Nanobody substitutions against the lipoprotein LpqH

The surface covered by this nanobody is a patch of strands and neighbouring loops on LpqH, a lipoprotein from Mycobacteriaceae. All structures and outcomes here come from a structural model, so they are likely but unverified predictions.

Target sequence: MAAGAAVTIALLAGCSSPQPPTPPSAGVSINGGNALQTEAVECTQLQWSWTIDIGDTESGAKVNIDGSGQTPTATSVHIHNVGGFSGISSQGNGNADTRVSDQTFTITGTANGIDTDSARPASAQYKIVARC

Starting nanobody: QVQLVESGGGLVQPGGRLRLSCAASGFTSNIIVMQWYRQSPGTERELVAAIFVIDGMADYGDSVKGRFTISRDNAKTTVYLEMNSLKPEDTATYYCSATNKEDTYWGRGTQVTVSS

The two are predicted to dock like this:
Amino acid sequence: MAAGAAVTIALLAGCSSPQPPTPPSAGVSINGGNALQTEAVECTQLQWSWTIDIGDTESGAKVNIDGSGQTPTATSVHIHNVGGFSGISSQGNGNADTRVSDQTFTITGTANGIDTDSARPASAQYKIVARC
Amino acid sequence: QVQLVESGGGLVQPGGRLRLSCAASGFTSNIIVMQWYRQSPGTERELVAAIFVIDGMADYGDSVKGRFTISRDNAKTTVYLEMNSLKPEDTATYYCSATNKEDTYWGRGTQVTVSS
């Protein structure tokens, strides 16, 4: 008769570690093509204003948002070297529609600028989705 | 009439510096971006730097990052290129361009030669 060793299996109570915060992330689409996806995102808020910096000096975007009204308004969108396009939407040049849900900003519109390789005038439809 | 006039080119030793200027005049539509391009014989034009008029933000070609700076004098519609730590590879004709909603306009170029 083999003596059975009792194995006590302790069920670990579900005291899981706190979930880490979701890191910031952003995507930039140019003319419907995915052109940049990055976690290099810096969101800065001062009172009712937001600045969203996406990417780096090589490729990215910068968005300034005025949140003081009933709906947020992107006052400027600068895209540099994304999908071969560099351009701006600001002050009646181009356009921007801004939506915010939780900490995710969605900015869509048209920017005017250049095709980076040819330097020819270009316009692009852009979509920026940034989670702060 | 639209004019872009470059100046400031010349001969310089490696490690030296130069400042290029480009004066823009005659535009009837707002300029969106002003740029510097360069071209060596037998090659295609290469973007060096760009500056957007509305927000003053600048973009640079990979080969010149950290060494060149583009800036703009709003009062005179003049763009500058400060070129530091010059290398023989920077030898080229440098062209100024300006882009509005209608077209991109080019200057005649200024020669930069980096040689010991």

Numbering runs sequentially along each chain, without an antibody numbering scheme. Each step makes substitutions in the binder and is compared with the parent, the best design so far.

1. What does changing phenylalanine 52 to leucine do? This CDR2 ring rests on the target's His78, Ser86, Gly87 and Ile88. The predicted effect is strongly negative, and the model cannot place the variant reliably. Leucine is hydrophobic too, but probably lacks the broad, flat face needed to cover this patch.

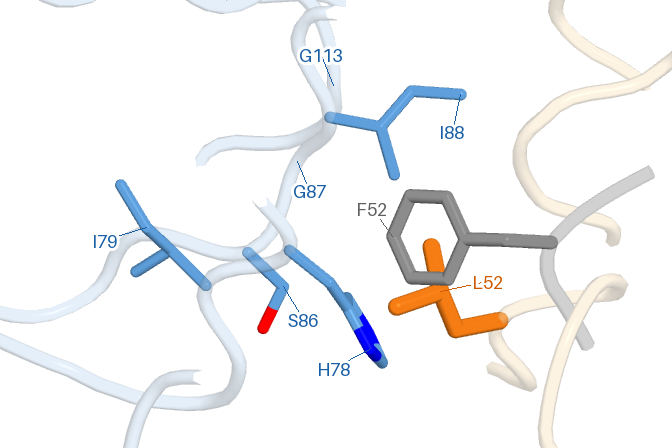
Phenylalanine 52 to leucine near target His78, Ser86, Gly87 and Ile88, with the old side chain gray, the new one orange and target residues blue. In every panel, a dashed line is a polar contact in that particular model; the discussion ignores those that don't recur across predictions.

2. How do isoleucine 32 to phenylalanine and glutamine 35 to glutamate fare together? In CDR1, Ile32 grazes the target's Asn112 and Gly113, while Gln35 grazes Ile114 and Ala119. The pair is expected to hurt badly, and no dependable pose emerges. Either added bulk or a charge beside nonpolar groups could be responsible.

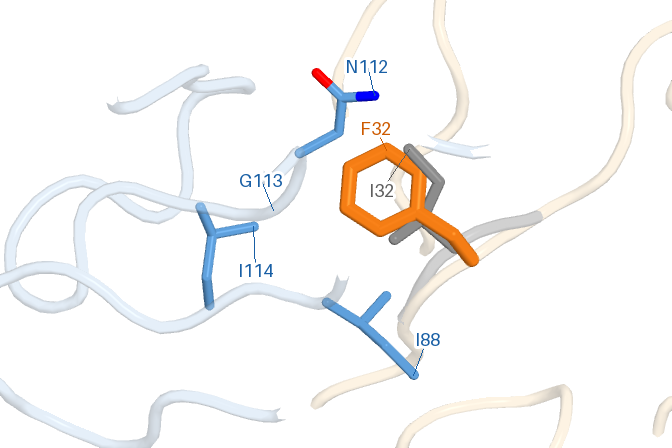
Isoleucine 32 to phenylalanine, laid onto the parent's pose near target Asn112, Gly113 and Ile114.

3. What about phenylalanine 52 to glycine with threonine 104 to arginine? Phe52 covers the target's His78 patch, and Thr104 in CDR3 packs against target Ala119 and hydrogen-bonds to its backbone. The variant is a far poorer predicted binder, with an uncertain placement. Losing the ring is a plausible cause given step 1, though the arginine may contribute.

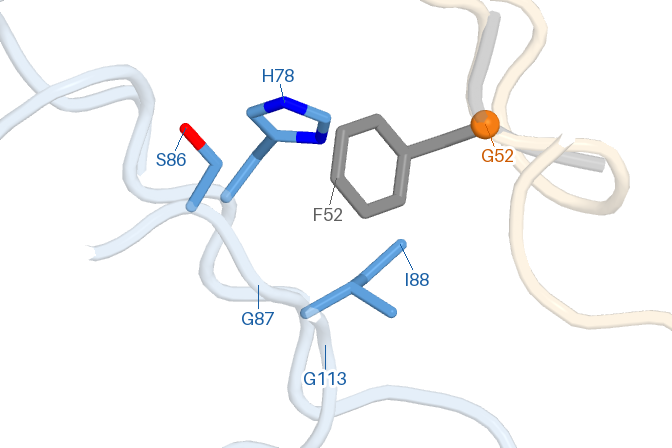
Phenylalanine 52 to glycine, laid onto the parent's pose near target His78, Gly87 and Ile88.

4. What follows from alanine 58 to proline with aspartate 59 to glutamate? In CDR2, Ala58 has no lasting target contact, and Asp59 lies against the target's His80. The variant is predicted to bind more tightly and becomes the parent. Glu59 hydrogen-bonds to target His78 and His80, and binder Asp103 gains a salt bridge with target Arg120. Pro58 makes no steady contact but may stiffen the backbone. This step alone cannot divide the credit.

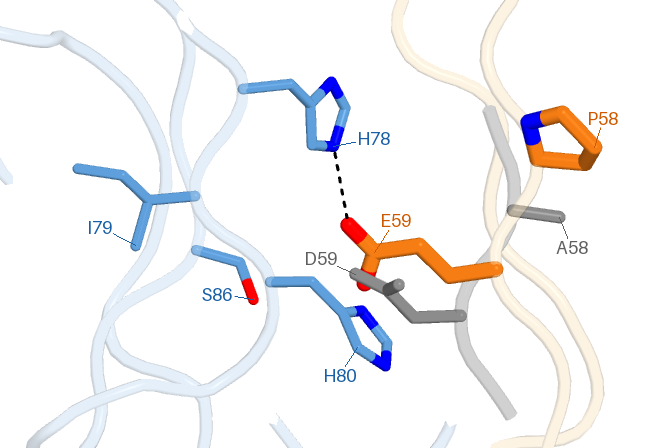
Alanine 58 to proline and aspartate 59 to glutamate, with target His78, His80 and Ser86.

5. How does the binder respond to valine 33 to tryptophan with aspartate 103 to glutamate? Val33 brushes the target's Ile114, and Asp103 pairs with its Arg120. The predicted effect is sharply negative, leaving no trustworthy pose. Glutamate keeps the charge, so crowding by tryptophan seems likelier, although neither substitution is tested alone.

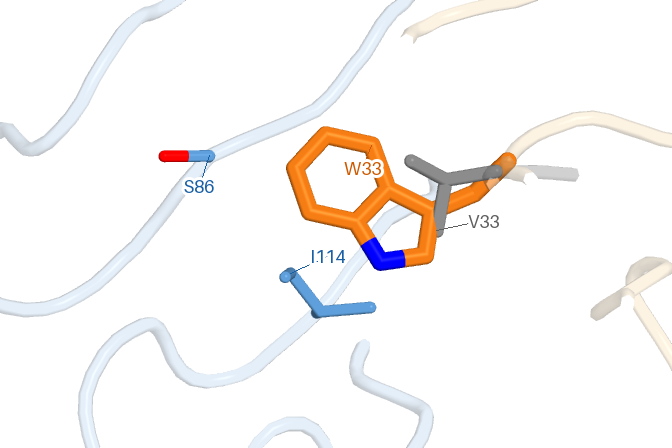
Valine 33 to tryptophan, with target Ser86 and Ile114.

6. Does methionine 57 to isoleucine matter? Met57 lies across the target's Lys62 and His78. Predicted binding is about the same, and the parent stays. Isoleucine keeps the His78 contact and loses Lys62, which suggests some latitude in hydrophobic shape here.

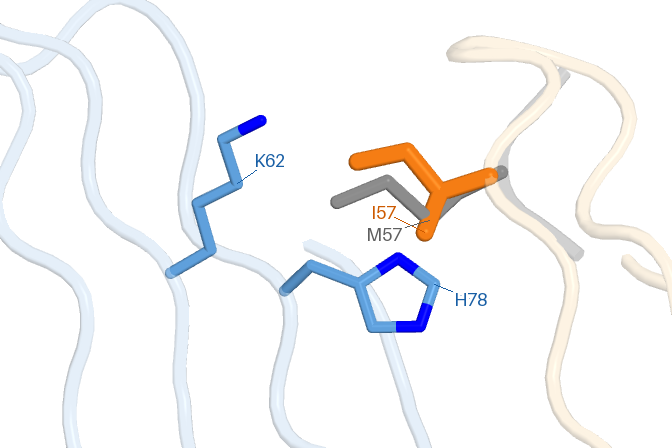
Methionine 57 to isoleucine, with target Lys62 and His78.

7. What happens with asparagine 100 to leucine and aspartate 103 to leucine? Asn100 only skims the target's Pro121, while Asp103 holds the salt bridge to Arg120. The variant is predicted to bind more weakly. Both leucines merely graze Pro121. The lost charge pair is the likely cost, and a new hydrogen bond from binder Tyr37 to the target's Ala119 backbone does not appear to repay it.

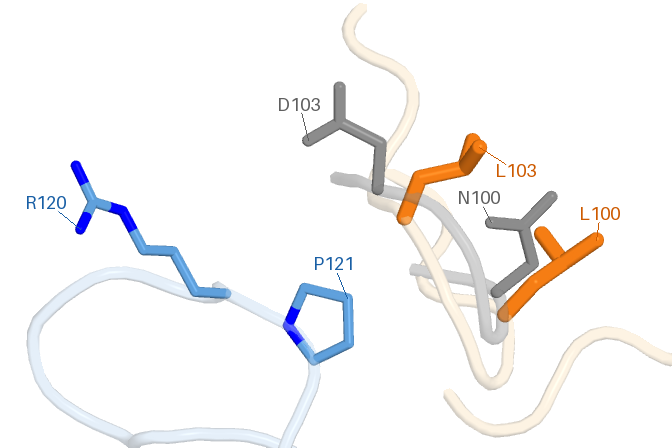
Asparagine 100 and aspartate 103 to leucine, with target Arg120 and Pro121.

8. What comes of phenylalanine 52 to asparagine? In this parent the ring touches the target's His78, Ser86 and Gly87. The substitution is expected to hurt greatly, and the model finds no convincing complex. A small polar amide, like leucine before it, apparently cannot replace the aromatic surface.

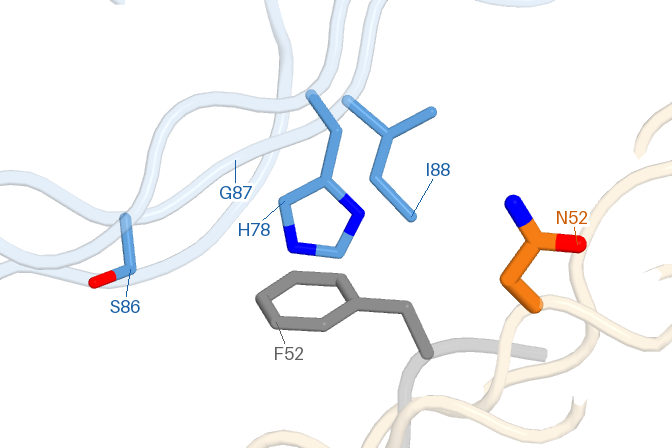
Phenylalanine 52 to asparagine, with target His78, Ser86, Gly87 and Ile88.

9. What is the effect of valine 33 to alanine? Val33 makes only slight contact with the target's Ile114. The result is a better predicted binder and the new parent. Ala33 still just brushes Ile114, but framework Tyr37 gains hydrogen bonds to the backbone of target Thr116 and Ala119. Binder Ile32 shifts from target Asn112 to Gly113, and Phe52 loses Gly87. The smaller side chain may let the target loop settle closer.

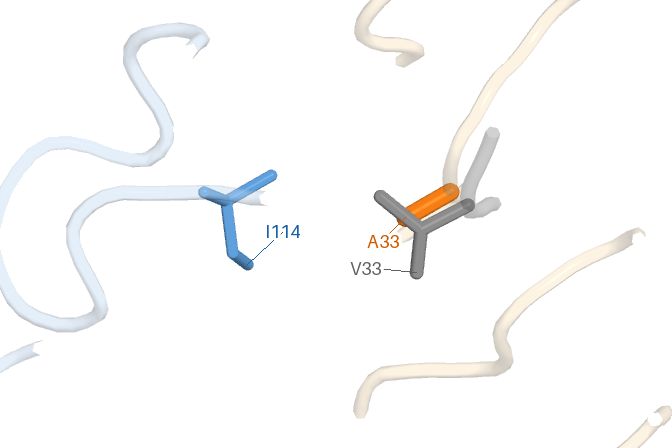
Valine 33 to alanine, with target Ile114.

10. How does glutamate 59 to leucine compare? Glu59 now rests on the target's His80 and hydrogen-bonds to Ser86. The predicted effect is neutral, so the parent is kept. Leucine retains the packing without the hydrogen bond, while binder Asp62 gains a bond to target Thr57. Glutamate's polar contact seems either modest in value or offset by such adjustments.

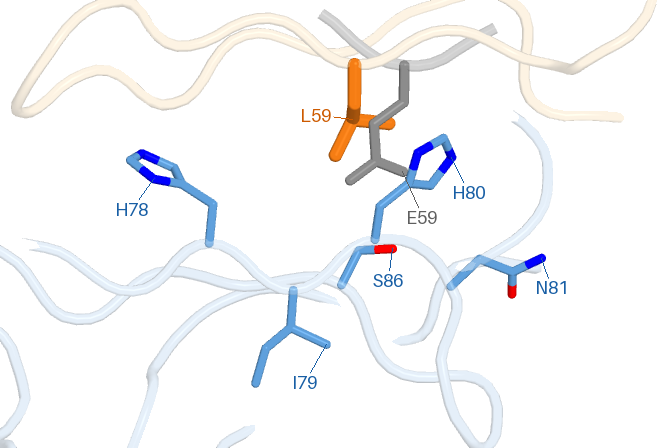
Glutamate 59 to leucine, with target His78, His80 and Ser86.

11. What does threonine 104 to tryptophan bring? Thr104 touches the target's Ala119 and bonds to its backbone. Predicted binding hardly changes, and the substitution is not kept. Tryptophan gives up the hydrogen bond but spreads over target Ala119, Arg120 and Pro121, probably an even trade.

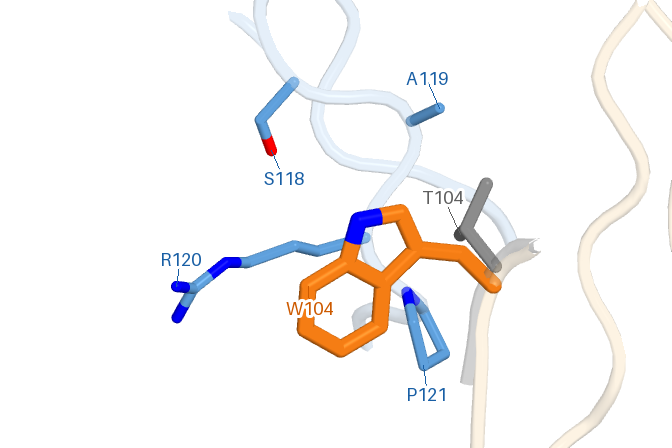
Threonine 104 to tryptophan, with target Ala119, Arg120 and Pro121.

12. And serine 97 to asparagine? This CDR3 serine lightly touches the target's Ala119. The predicted effect is negative. Asparagine makes the same faint contact, so the contacts do not explain the loss.

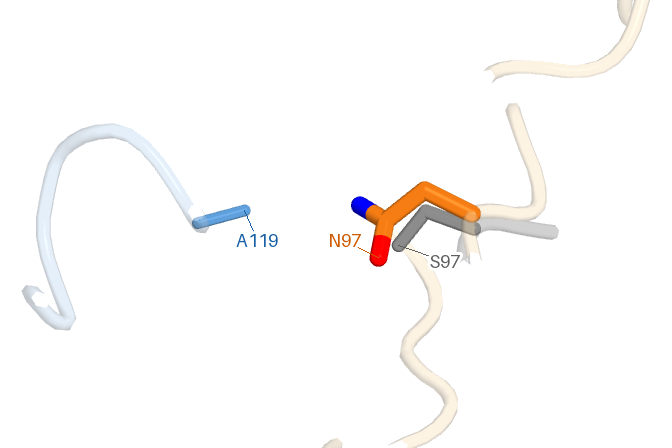
Serine 97 to asparagine, with target Ala119.

13. Where do isoleucine 32 to glutamine and aspartate 55 to tyrosine lead? Ile32 sits against the target's Gly113, while Asp55 in CDR2 hydrogen-bonds to His78 and touches Ile88. The variant is predicted to bind much more weakly, and its position on the target is unresolved. Swapping a short carboxylate for a large ring may disrupt the His78 contact, but Gln32 could share the blame.

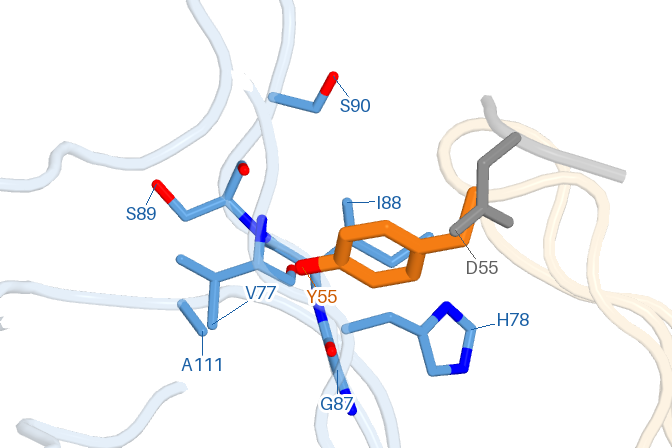
Aspartate 55 to tyrosine, laid onto the parent's pose near target His78, Ile88 and Ser90.

14. What results from glutamate 59 to asparagine with threonine 104 to methionine? Glu59 contacts the target's His80 and Ser86, and Thr104 contacts Ala119. This is a much poorer predicted binder. Asn59 still touches His80 and Met104 reaches Ala119 and Arg120, but neither keeps its predecessor's hydrogen bond. Binder Phe52 also loses target Ile114, and Asp55 loses Ile88. Each bond was dispensable in steps 10 and 11, so the cost may come from losing both or from these particular side chains.

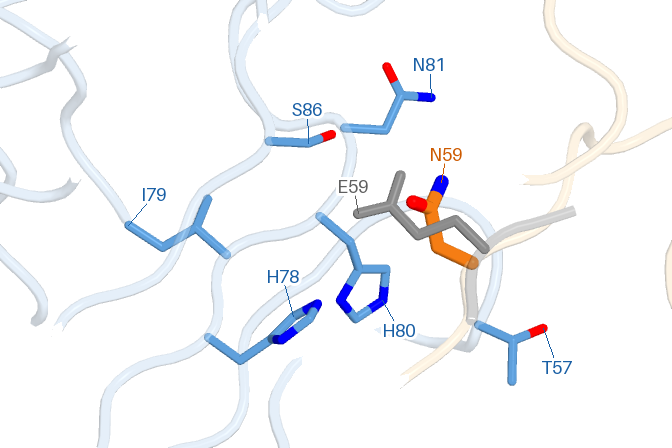
Glutamate 59 to asparagine, with target His78, His80 and Ser86.

15. What does aspartate 55 to isoleucine do by itself? Asp55 bonds to the target's His78 and leans on Ile88. The predicted effect is heavily negative. Isoleucine keeps the Ile88 contact but cannot accept a hydrogen bond, suggesting that the polar link to His78 is this position's main contribution.

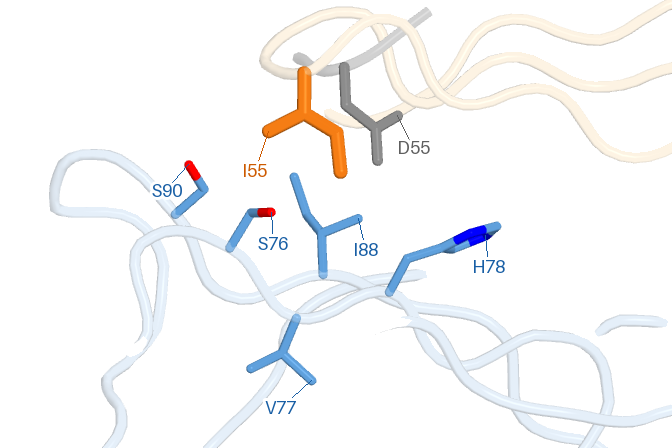
Aspartate 55 to isoleucine, with target His78, Ile88 and Ser90.

16. How does threonine 99 to phenylalanine turn out? Thr99 in CDR3 packs against the target's Ile114 and Pro121 and bonds to the Ala119 backbone. The substitution is expected to hurt severely. The ring keeps the packing and adds target Gly113, but the hydrogen bond goes, the pose shifts, and binder Tyr37 loses its bond to target Thr116. The larger side chain probably pushes the binder out of register.

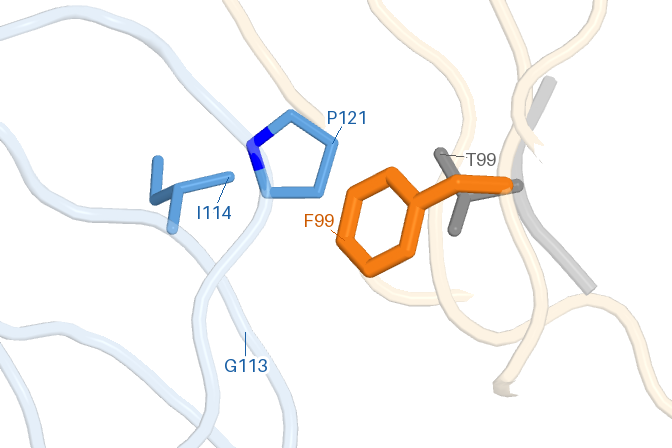
Threonine 99 to phenylalanine near target Gly113, Ile114 and Pro121, with the old binder laid onto the new pose.

17. What of aspartate 55 to proline with threonine 99 to alanine? Asp55 bonds to the target's His78, and Thr99 to its Ala119 backbone. The pair is predicted to bind far more weakly, with no credible pose. Neither new side chain can make those hydrogen bonds, and proline may also distort CDR2, but their shares cannot be separated.

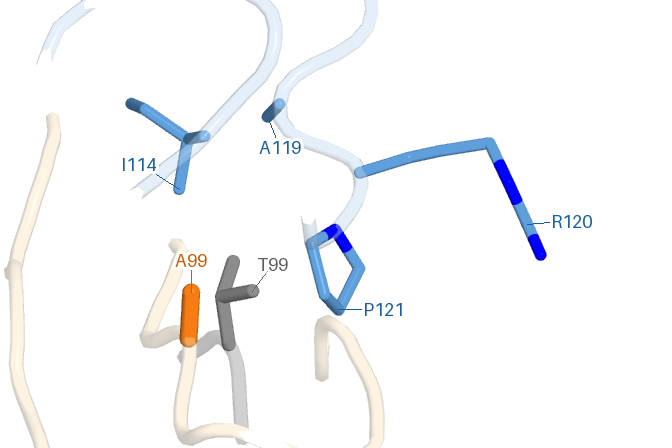
Threonine 99 to alanine, with target Ile114, Ala119 and Pro121.

18. What happens on changing glutamate 59 to aspartate, the starting residue? Glu59 lies on the target's His80 and bonds to Ser86. The substitution is expected to help and is kept. Asp59 still packs against His80 and hydrogen-bonds to His78, His80, Ser86 and the Asn81 backbone, while binder Leu47 gains contact with target Thr116. The shorter side chain seems to position its carboxylate better in this parent. That hints that Pro58 drove the gain in step 4, though proline is never tested alone.

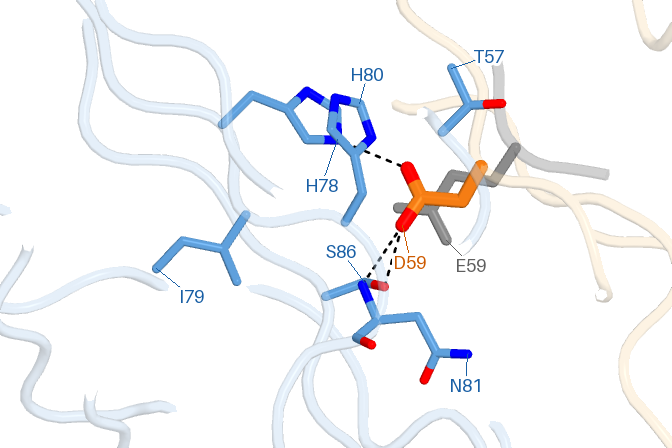
Glutamate 59 to aspartate, with target His78, His80, Asn81 and Ser86.

The design from step 18 is the best overall. It is a far better predicted binder than the start, with a confidently modelled interface, yet differs only by valine 33 to alanine and alanine 58 to proline.

Final nanobody: QVQLVESGGGLVQPGGRLRLSCAASGFTSNIIAMQWYRQSPGTERELVAAIFVIDGMPDYGDSVKGRFTISRDNAKTTVYLEMNSLKPEDTATYYCSATNKEDTYWGRGTQVTVSS

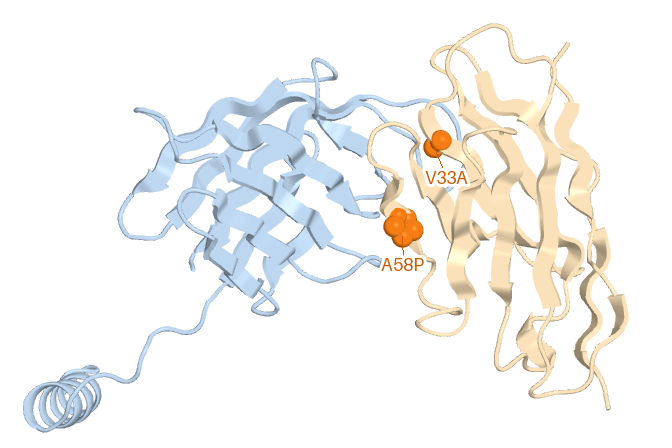
The final complex, with the target pale blue, the binder pale orange and side chains that differ from the start as orange spheres.

Against this target, the predictions favor an aromatic ring at binder position 52, covering target His78, Ser86 to Ile88, and Ile114. Beside it they favor short carboxylates, with Asp55 bonding to target His78 and Asp59 to the polar cluster around His80. Proline at 58 accompanies these in the best design.

Along the target loop from Ile114 to Pro121, the predictions favor a small residue at binder position 33, serine at 97, and hydrogen bonds from Tyr37 and Thr99 to the target backbone. Binder Asp103 probably helps by pairing with target Arg120. Position 57 tolerates isoleucine and position 104 tryptophan, without predicted gain. The changes to avoid are removing the ring at 52, replacing Asp55 with a hydrophobic residue, and adding bulk at 99 or, probably, at 33.